Binder design against a bacterial DUF2256 domain-containing protein

The target is a bacterial DUF2256 domain-containing protein: MDADASFWKRCSTCKKELPFAGMYWACNVSTCNRPRTALVFCSVSCWDAHVPMLRHRDAWAEERRSPTAAEWAREQREAERKERRRADRARRGSSS

The starting antibody Fv, with residues labelled HC (heavy) or LC (light) and numbered sequentially along each chain, is: VH: QVQLVQSGSELKKPGASVRISCKASGYTYTFAFMNWVRQAPGQGLEWMGWINIVLGKTTYAQAFTGRFVFSLDTSVNTAYLQINSLEAGDTAVYYCAREEILFSELMLYWGQGTLVTVSS VL: QSALTQPPSASGSPGQSVTISCTGTSSDVRYFDYVSWYQQHPGSAPKLIIYEVSKRPSGVPDRFSGSKSGNTASLTVSGLQAEDEADYYCSSDYSSTTLVFGGGTKLTVL

This is the structural model for those sequences.
């Protein structure tokens, strides 16, 4: 199910809810940090658990702050508008 | 090495439903995403969306919200695409594509594709 | 209509180099750091040949290379061989949650 307005995302390892405007942990490896697929962790322990499974080398956990609910809502609205503009361009191309 | 095997081709009438399976075999990692990609005859690739294997969370491209449903049965390492209320325009090959990270590299595995033909 | 523009075709003779472009119309630079390229032979599934603009998966020959400048990514296939005749697609992240493919380029080896 999609996240509700009371939390930001779920931990990639344990599925615990991560609060808005809170601290979380990320992996330094670029393939783990691609915005669309980013792995996020509630603790260094949960980050550490993913290392053997993905067989990372020279990896470390980075502490980060999650967005506020307002910041997150703004990002979601902007993503939706961008998708609508793409869909509208596709329709114009089809109809012409 | 991971292999993805999809269910066989389907011939359907408009209004019917179809469910395409994508079974992963070999050793797989739980930190993975299953993408679904459509390719209509003679056309290019079209990203439909994906499902997070760990969390079960789905994301659909705008054009695929509604009639298209992604799901998982992790007990048999299988992802599903269900297409409801089939239309002639749904005629295409449907691919599953599994993204995994191994040795700090992106691994992307593709199923062989499933042809769905919708014709009256 | 794709948000990523590729030329519909490209060609070259064996041993030559060919460059295929992939141009976004308006993209956040963050997302264009994750351009991928795929090769698809007729009747087969696509295969990843470049990710993160310029990285090659294990097993992909080094005659395939990728780069970007501004909002244009490029795939260069050097030392063309007959088996390089295929369709080539780019992809880019389009938002924090979505991805798009380019329209594809048919590469012919003359």
């Amino acid at each position: 199910m999609d996240a509700d307005a009371s939390f930001w995302k779920r931990c990639s390892t344990c599925k615990k809810e991560l609060p808005f405007a809170g601290m979380y942990w990320a992996c330094n490896v670029s393939t783990c940090n691609r915005p669309r697929t980013a792995l996020v962790f509630c603790s260094v322990s949960c980050w550490d658990a993913h290392v053997p499974m993905l067989r990372h080398r020279d990896a470390w956990a980075e502490e980060r702050r999650s967005p506020t609910a307002a910041e997150w809502a703004r990002e979601q609205r902007e993503a939706e508008r961008k998708e609508r503009r793409r869909a509208d361009r596709a329709r114009r191309g089809s109809s012409s | 090495q991971v292999q993805l095997v999809q269910s066989g081709s389907e011939l359907k009438k408009p209004g019917a439903s179809v469910r395409i399976s994508c079974k992963a075999s070999g050793y797989t990692y739980t930190f993975a995403f299953m993408n679904w990609v459509r390719q209509a005859p003679g056309q290019g690739l079209e990203w439909m969306g994906w499902i997070n294997i760990v969390l079960g969370k789905t994301t659909y491209a705008q054009a695929f919200t509604g009639r298209f449903v992604f799901s998982l049965d992790t007990s048999v390492n299988t992802a599903y695409l269900q297409i409801n209320s089939l239309e002639a325009g749904d005629t295409a090959v449907y691919y599953c594509a599994r993204e995994e990270i191994l040795f700090s590299e992106l691994m992307l595995y593709w199923g062989q594709g499933t042809l769905v033909t919708v014709s009256s | 209509q794709s948000a990523l523009t590729q030329p519909p075709s490209a060609s070259g003779s064996p041993g030559q180099s060919v460059t295929i472009s992939c141009t976004g119309t308006s993209s956040d630079v963050r997302y264009f750091d994750y351009v991928s390229w795929y090769q698809q032979h007729p009747g087969s599934a696509p295969k990843l040949i470049i990710y993160e603009v310029s990285k090659r998966p294990s097993g992909v020959p080094d005659r395939f290379s990728g780069s970007k400048s501004g909002n244009t990514a490029s795939l260069t296939v050097s030392g063309l061989q007959a088996e390089d005749e295929a369709d080539y697609y780019c992809s880019s992240d389009y938002s924090s949650t979505t991805l798009v493919f380019g329209g594809g380029t048919k590469l012919t080896v003359l």

All structures and binding outcomes described here are computed, not measured.

Trial 1. The first mutations are HC F103→N + HC S104→D + HC L108→V. The phenylalanine lies against target R55 and R57, its backbone hydrogen-bonded to that of L54; the serine grazes the target, and the leucine makes no steady contact. Predicted binding is greatly improved, and all three mutations are carried forward. HC N103 keeps the backbone bond, while HC D104 meets target V29 and hydrogen-bonds to T31 and H56. The aspartate is the likeliest contributor, though it is not tested alone.

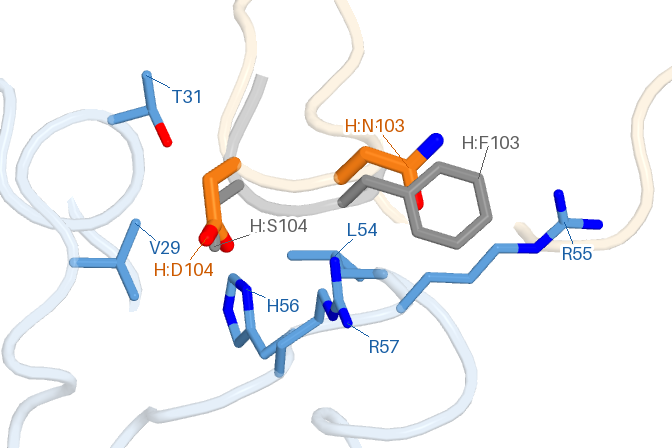
HC S104→D + HC F103→N near target V29, T31, L54 and H56, with old side chains gray, new ones orange and target residues blue. Each close-up shows one of several predicted models, with close polar atoms joined by dashes; the text follows the consensus of the predictions, so the two can differ.

Trial 2. HC E99→Q + LC Y34→H + LC L99→Y replaces a glutamate salt-bridged to target R34 and R36, a tyrosine contacting S30, R34 and P35, and a leucine against R36. Predicted binding is reduced relative to the best design so far. The new light-chain residues keep their packing, but the hydrogen bond to the target S30 backbone goes. Glutamine cannot form the salt bridges, probably the main cost.

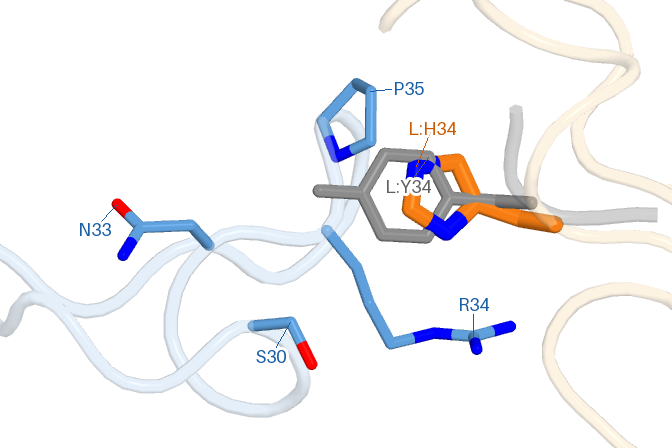
LC Y34→H beside target S30, R34 and P35.

Trial 3. Next comes HC Y29→F + HC F33→S + HC D104→E + LC R30→D. The old residues touch, respectively, target M53 and L54; T37; V29, T31 and H56; and E75. Predicted binding is essentially unchanged, and the mutations are not kept. HC E104 preserves the bond to target T31 and reaches the R57 backbone, so either acid seems to fit. The T37 contact fades and the E75 salt bridge disappears, suggesting that neither is essential.

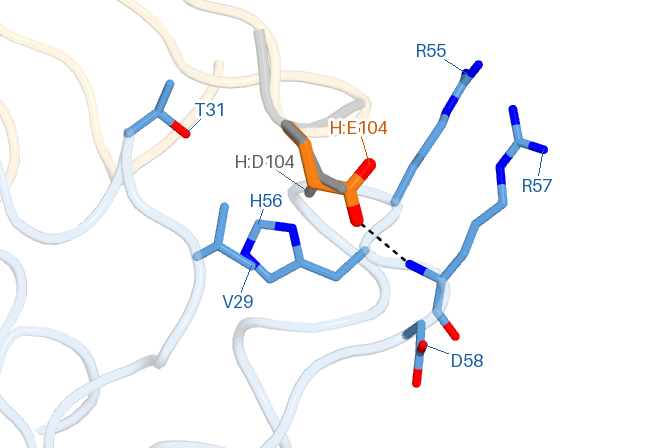
HC D104→E among target V29, T31, H56 and R57.

Trial 4. HC E99→D + HC D104→S + LC S26→D alters the partner of target R34 and R36, the aspartate at V29, T31 and H56, and a serine hydrogen-bonded to K82. This is predicted to impair binding. The shorter HC D99 bridges only to target R36, and HC S104 retains only the T31 bond. These losses apparently outweigh a new salt bridge from LC D26 to target K82.

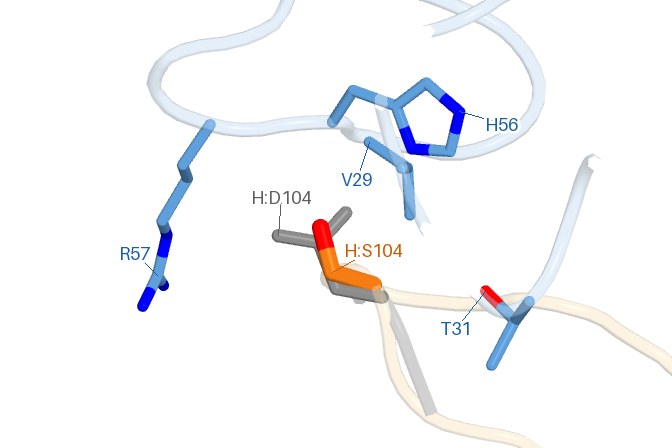
HC D104→S with target V29, T31, H56 and R57.

Trial 5. In HC I101→E + HC D104→R + LC Y34→H, the isoleucine starts against target T31, C32 and L54, the aspartate against V29, T31 and H56, and the tyrosine against S30, R34 and P35. Predicted binding is sharply reduced. No reliable pose emerges, but an acid in a largely nonpolar site and an arginine near target R57 are both plausible liabilities.

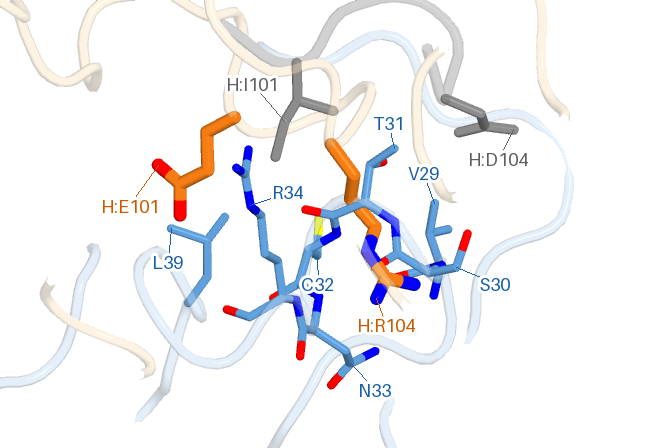
HC I101→E + HC D104→R laid onto the earlier pose, near target V29, T31 and C32.

Trial 6. HC E99→Y + HC L106→Q exchanges the glutamate pairing with target R34 and R36 and a leucine that brushes T31 and R34. The pair is predicted to impair binding. HC Q106 hydrogen-bonds to target R34, but the tyrosine hardly engages it. A neutral hydrogen bond seems a poor substitute for charge pairing here.

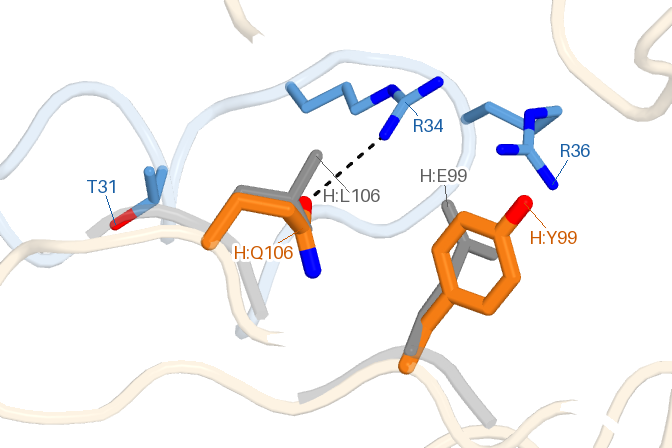
HC E99→Y + HC L106→Q beside target T31, R34 and R36.

Trial 7. The mutations are HC F31→S + HC I101→L + LC S96→E + LC T98→P. The phenylalanine sits among target S12, H50, M53 and L54, and the isoleucine meets T31, C32 and L54; both light-chain residues make only glancing contact. Predicted binding is greatly reduced, and the complex cannot be modelled with confidence. Losing the aromatic ring is a likely cause, though the other mutations may contribute.

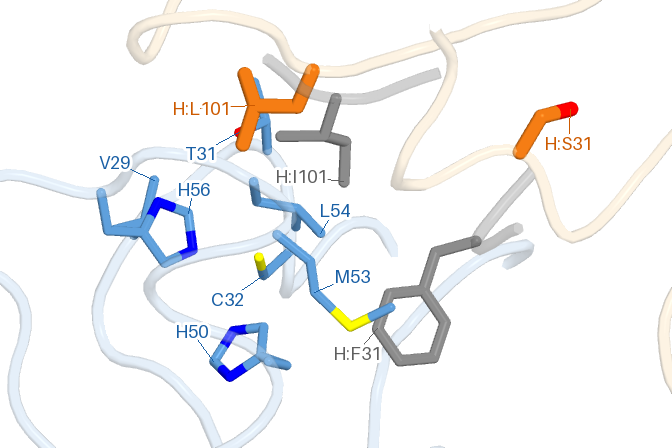
HC I101→L + HC F31→S laid onto the earlier pose, with target T31, C32, H50, M53 and L54.

Trial 8. HC L102→Y + HC N103→D + LC S96→A changes a leucine on target L54 and R55, the asparagine backbone-bonded to L54, and a peripheral serine. Predicted binding is reduced. HC Y102 hydrogen-bonds to target R55 and HC D103 pairs with R57, but HC D104 loses its bond to T31, and light-chain contacts with S30 and P35 lapse. The new interactions may come at the expense of the surrounding fit.

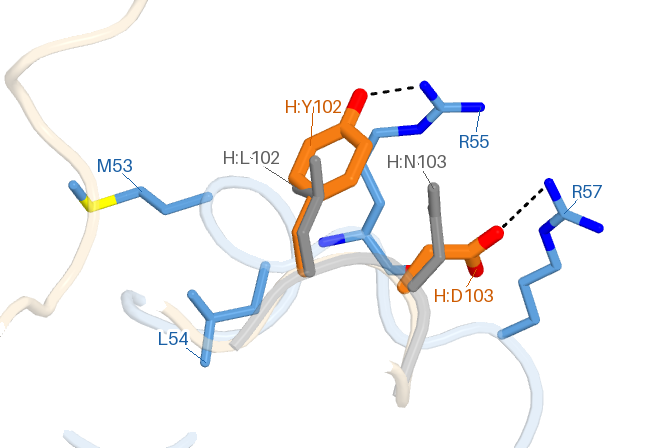
HC L102→Y + HC N103→D near target L54, R55 and R57.

Trial 9. HC F31→G + LC D93→G + LC Y94→V + LC S95→G involves the ring at target H50, M53 and L54, an aspartate salt-bridged to R34 and R36, a tyrosine contacting K82, R86 and R89, and a serine on A79. The set is predicted to impair binding severely. There is no dependable pose to inspect, presumably because several anchors are removed together.

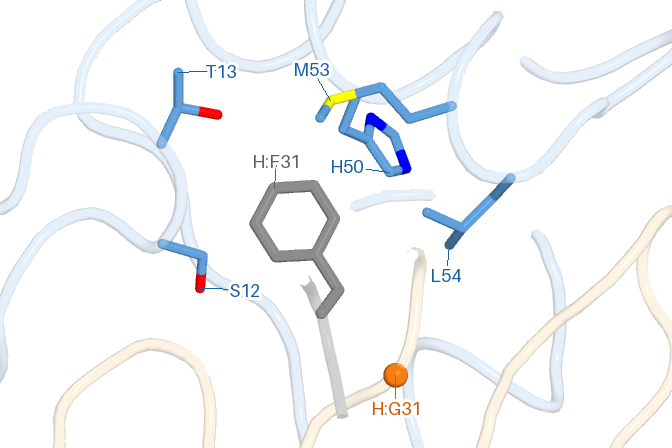
HC F31→G laid onto the earlier pose, among target S12, H50, M53 and L54.

Trial 10. HC D104→T + LC D28→F + LC D93→E + LC Y94→A replaces, in order, the aspartate at target V29, T31 and H56, one without steady contacts, the one bridging R34 and R36, and the tyrosine along K82, R86 and R89. Predicted binding is reduced. LC E93 keeps a salt bridge only to target R36, the threonine misses H56, and neither alanine nor phenylalanine engages the target. Any of the lost contacts could matter.

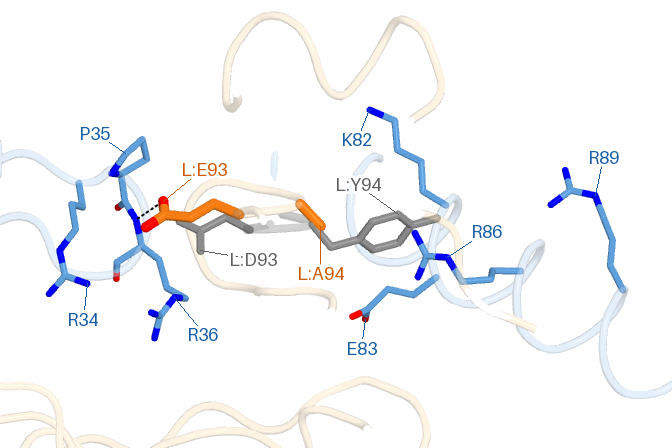
LC D93→E + LC Y94→A with target R34, R36, K82, R86 and R89.

Trial 11. With HC N103→T + LC R30→K + LC D93→G, the contacts in play are the backbone bond to target L54, the salt bridge to E75, and those to R34 and R36. The combination is predicted to impair binding. Threonine preserves the backbone bond, but neither new light-chain residue holds a contact. Since losing the target E75 bridge is tolerated in trial 3, removal of LC D93 is the stronger suspect.

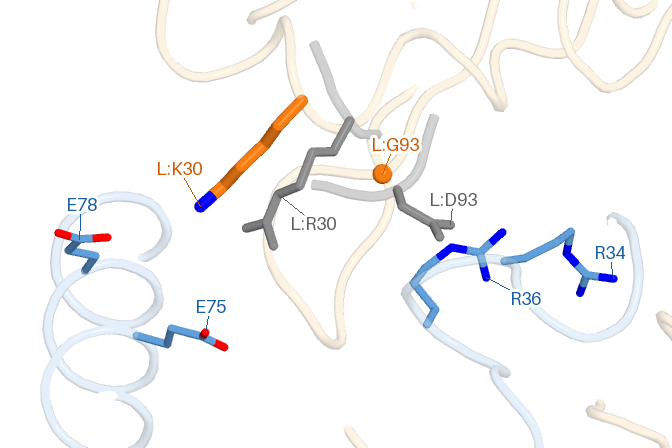
LC D93→G + LC R30→K near target R34, R36 and E75.

Trial 12. HC Y29→G + HC D104→N + LC Y94→R swaps the tyrosine on target M53 and L54, the aspartate bonded to T31 and H56, and the tyrosine along K82, R86 and R89. Predicted binding is strongly reduced. LC R94 puts positive charge beside target R86, the asparagine trades its T31 and H56 bonds for one to the R57 backbone, and packing on M53 thins. Repulsion and lost packing probably add up.

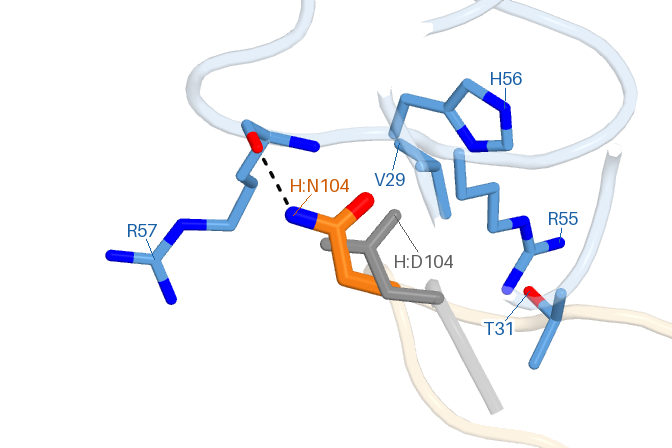
HC D104→N beside target V29, T31, H56 and R57.

Trial 13. HC F31→L + HC E99→D alters the ring among target S12, H50, M53 and L54 and the acid at R34 and R36. These mutations are predicted to impair binding greatly, leaving no trustworthy pose. HC E99→D also appears in the milder loss of trial 4, which suggests that leucine cannot stand in for the aromatic ring.

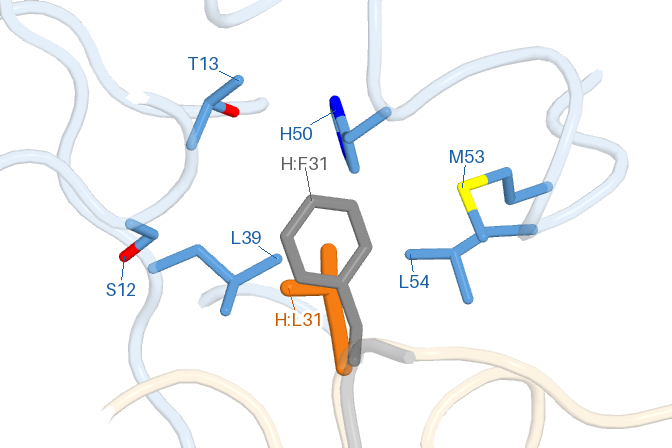
HC F31→L among target S12, L39, H50, M53 and L54.

Trial 14. In HC L55→N + LC S95→V, the leucine initially rests on target K15 and the serine on A79. Predicted binding is much reduced. Asparagine only skims target K15, valine touches A79 and K82, and elsewhere the T31 hydrogen bond and E75 salt bridge vanish. Lost nonpolar contact along the lysine, or a shift forced by the bulkier valine, could be responsible.

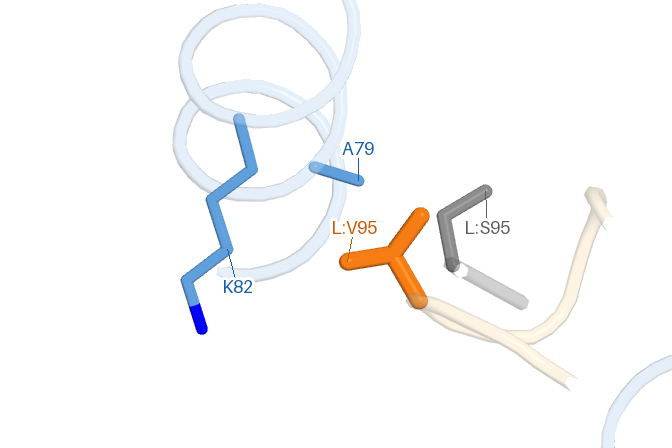
LC S95→V beside target A79 and K82.

Trial 15. HC Y29→S + HC T30→P + HC V54→A + LC S96→T changes the tyrosine on target M53 and L54, a threonine without steady contacts, a valine grazing S12 and K15, and a serine grazing P35, R36, E75 and Q76. Predicted binding is improved, making this the best design so far. HC P30 now covers target M53, HC Y27 bonds to the M53 backbone and lies against R55, and HC F31 reaches L39. Proline may shape the loop so that these contacts replace the tyrosine's, but no mutation is isolated.

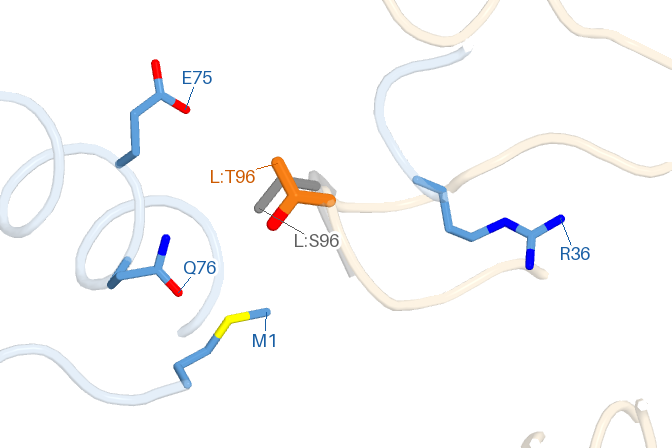
LC S96→T near target R36, E75 and Q76.

Trial 16. Building on that design, HC K57→E + HC M107→F replaces two residues with no steady target contact. The pair is predicted to improve binding and is kept. HC E57 forms a salt bridge with target R10, which HC L55 now touches too. The charge reversal is the natural explanation, although HC F107, still without steady contact, might help indirectly.

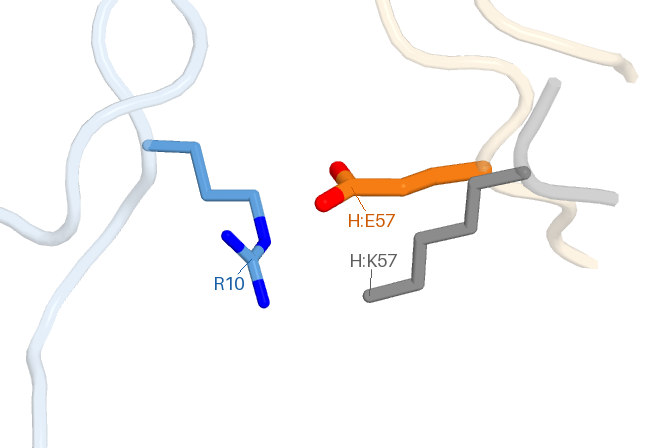
HC K57→E beside target R10.

The best design overall combines the mutations of trials 1, 15 and 16, and its predicted binding is greatly improved over the start: VH: QVQLVQSGSELKKPGASVRISCKASGYTSPFAFMNWVRQAPGQGLEWMGWINIALGETTYAQAFTGRFVFSLDTSVNTAYLQINSLEAGDTAVYYCAREEILNDELFVYWGQGTLVTVSS VL: QSALTQPPSASGSPGQSVTISCTGTSSDVRYFDYVSWYQQHPGSAPKLIIYEVSKRPSGVPDRFSGSKSGNTASLTVSGLQAEDEADYYCSSDYSTTTLVFGGGTKLTVL

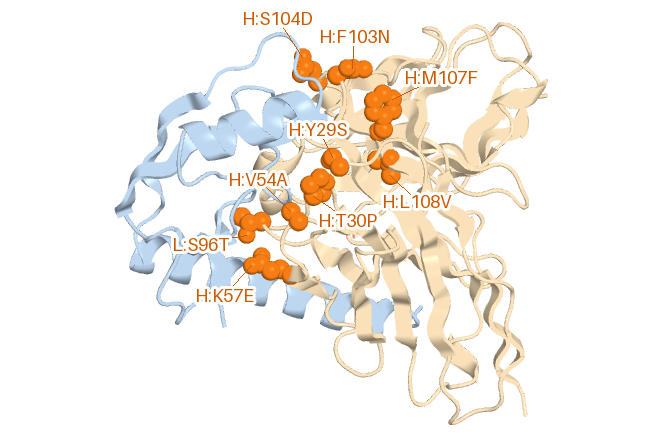
The final complex, with the target pale blue, the binder pale orange and side chains that differ from the start as orange spheres.

The predictions favor acids facing this target's arginines: glutamate at HC 99 and aspartate at LC 93 for target R34 and R36, either acid at HC 104 near T31, H56 and R57, and glutamate at HC 57 for R10. They also favor nonpolar packing, with aromatic HC F31 at target H50, M53 and L54, aliphatic HC I101 at C32 and L54, and HC L55 along K15. LC Y94 supplies a ring against target K82 and R86, while HC 103 holds L54 through its backbone.

Because the mutations come in groups, these assignments remain inferences. The predictions argue against neutralizing or resizing the acids at target R34 and R36, shrinking the nonpolar anchors, or placing positive charge at HC 104 or LC 94. New salt bridges appear to help only when the existing anchors stay in place.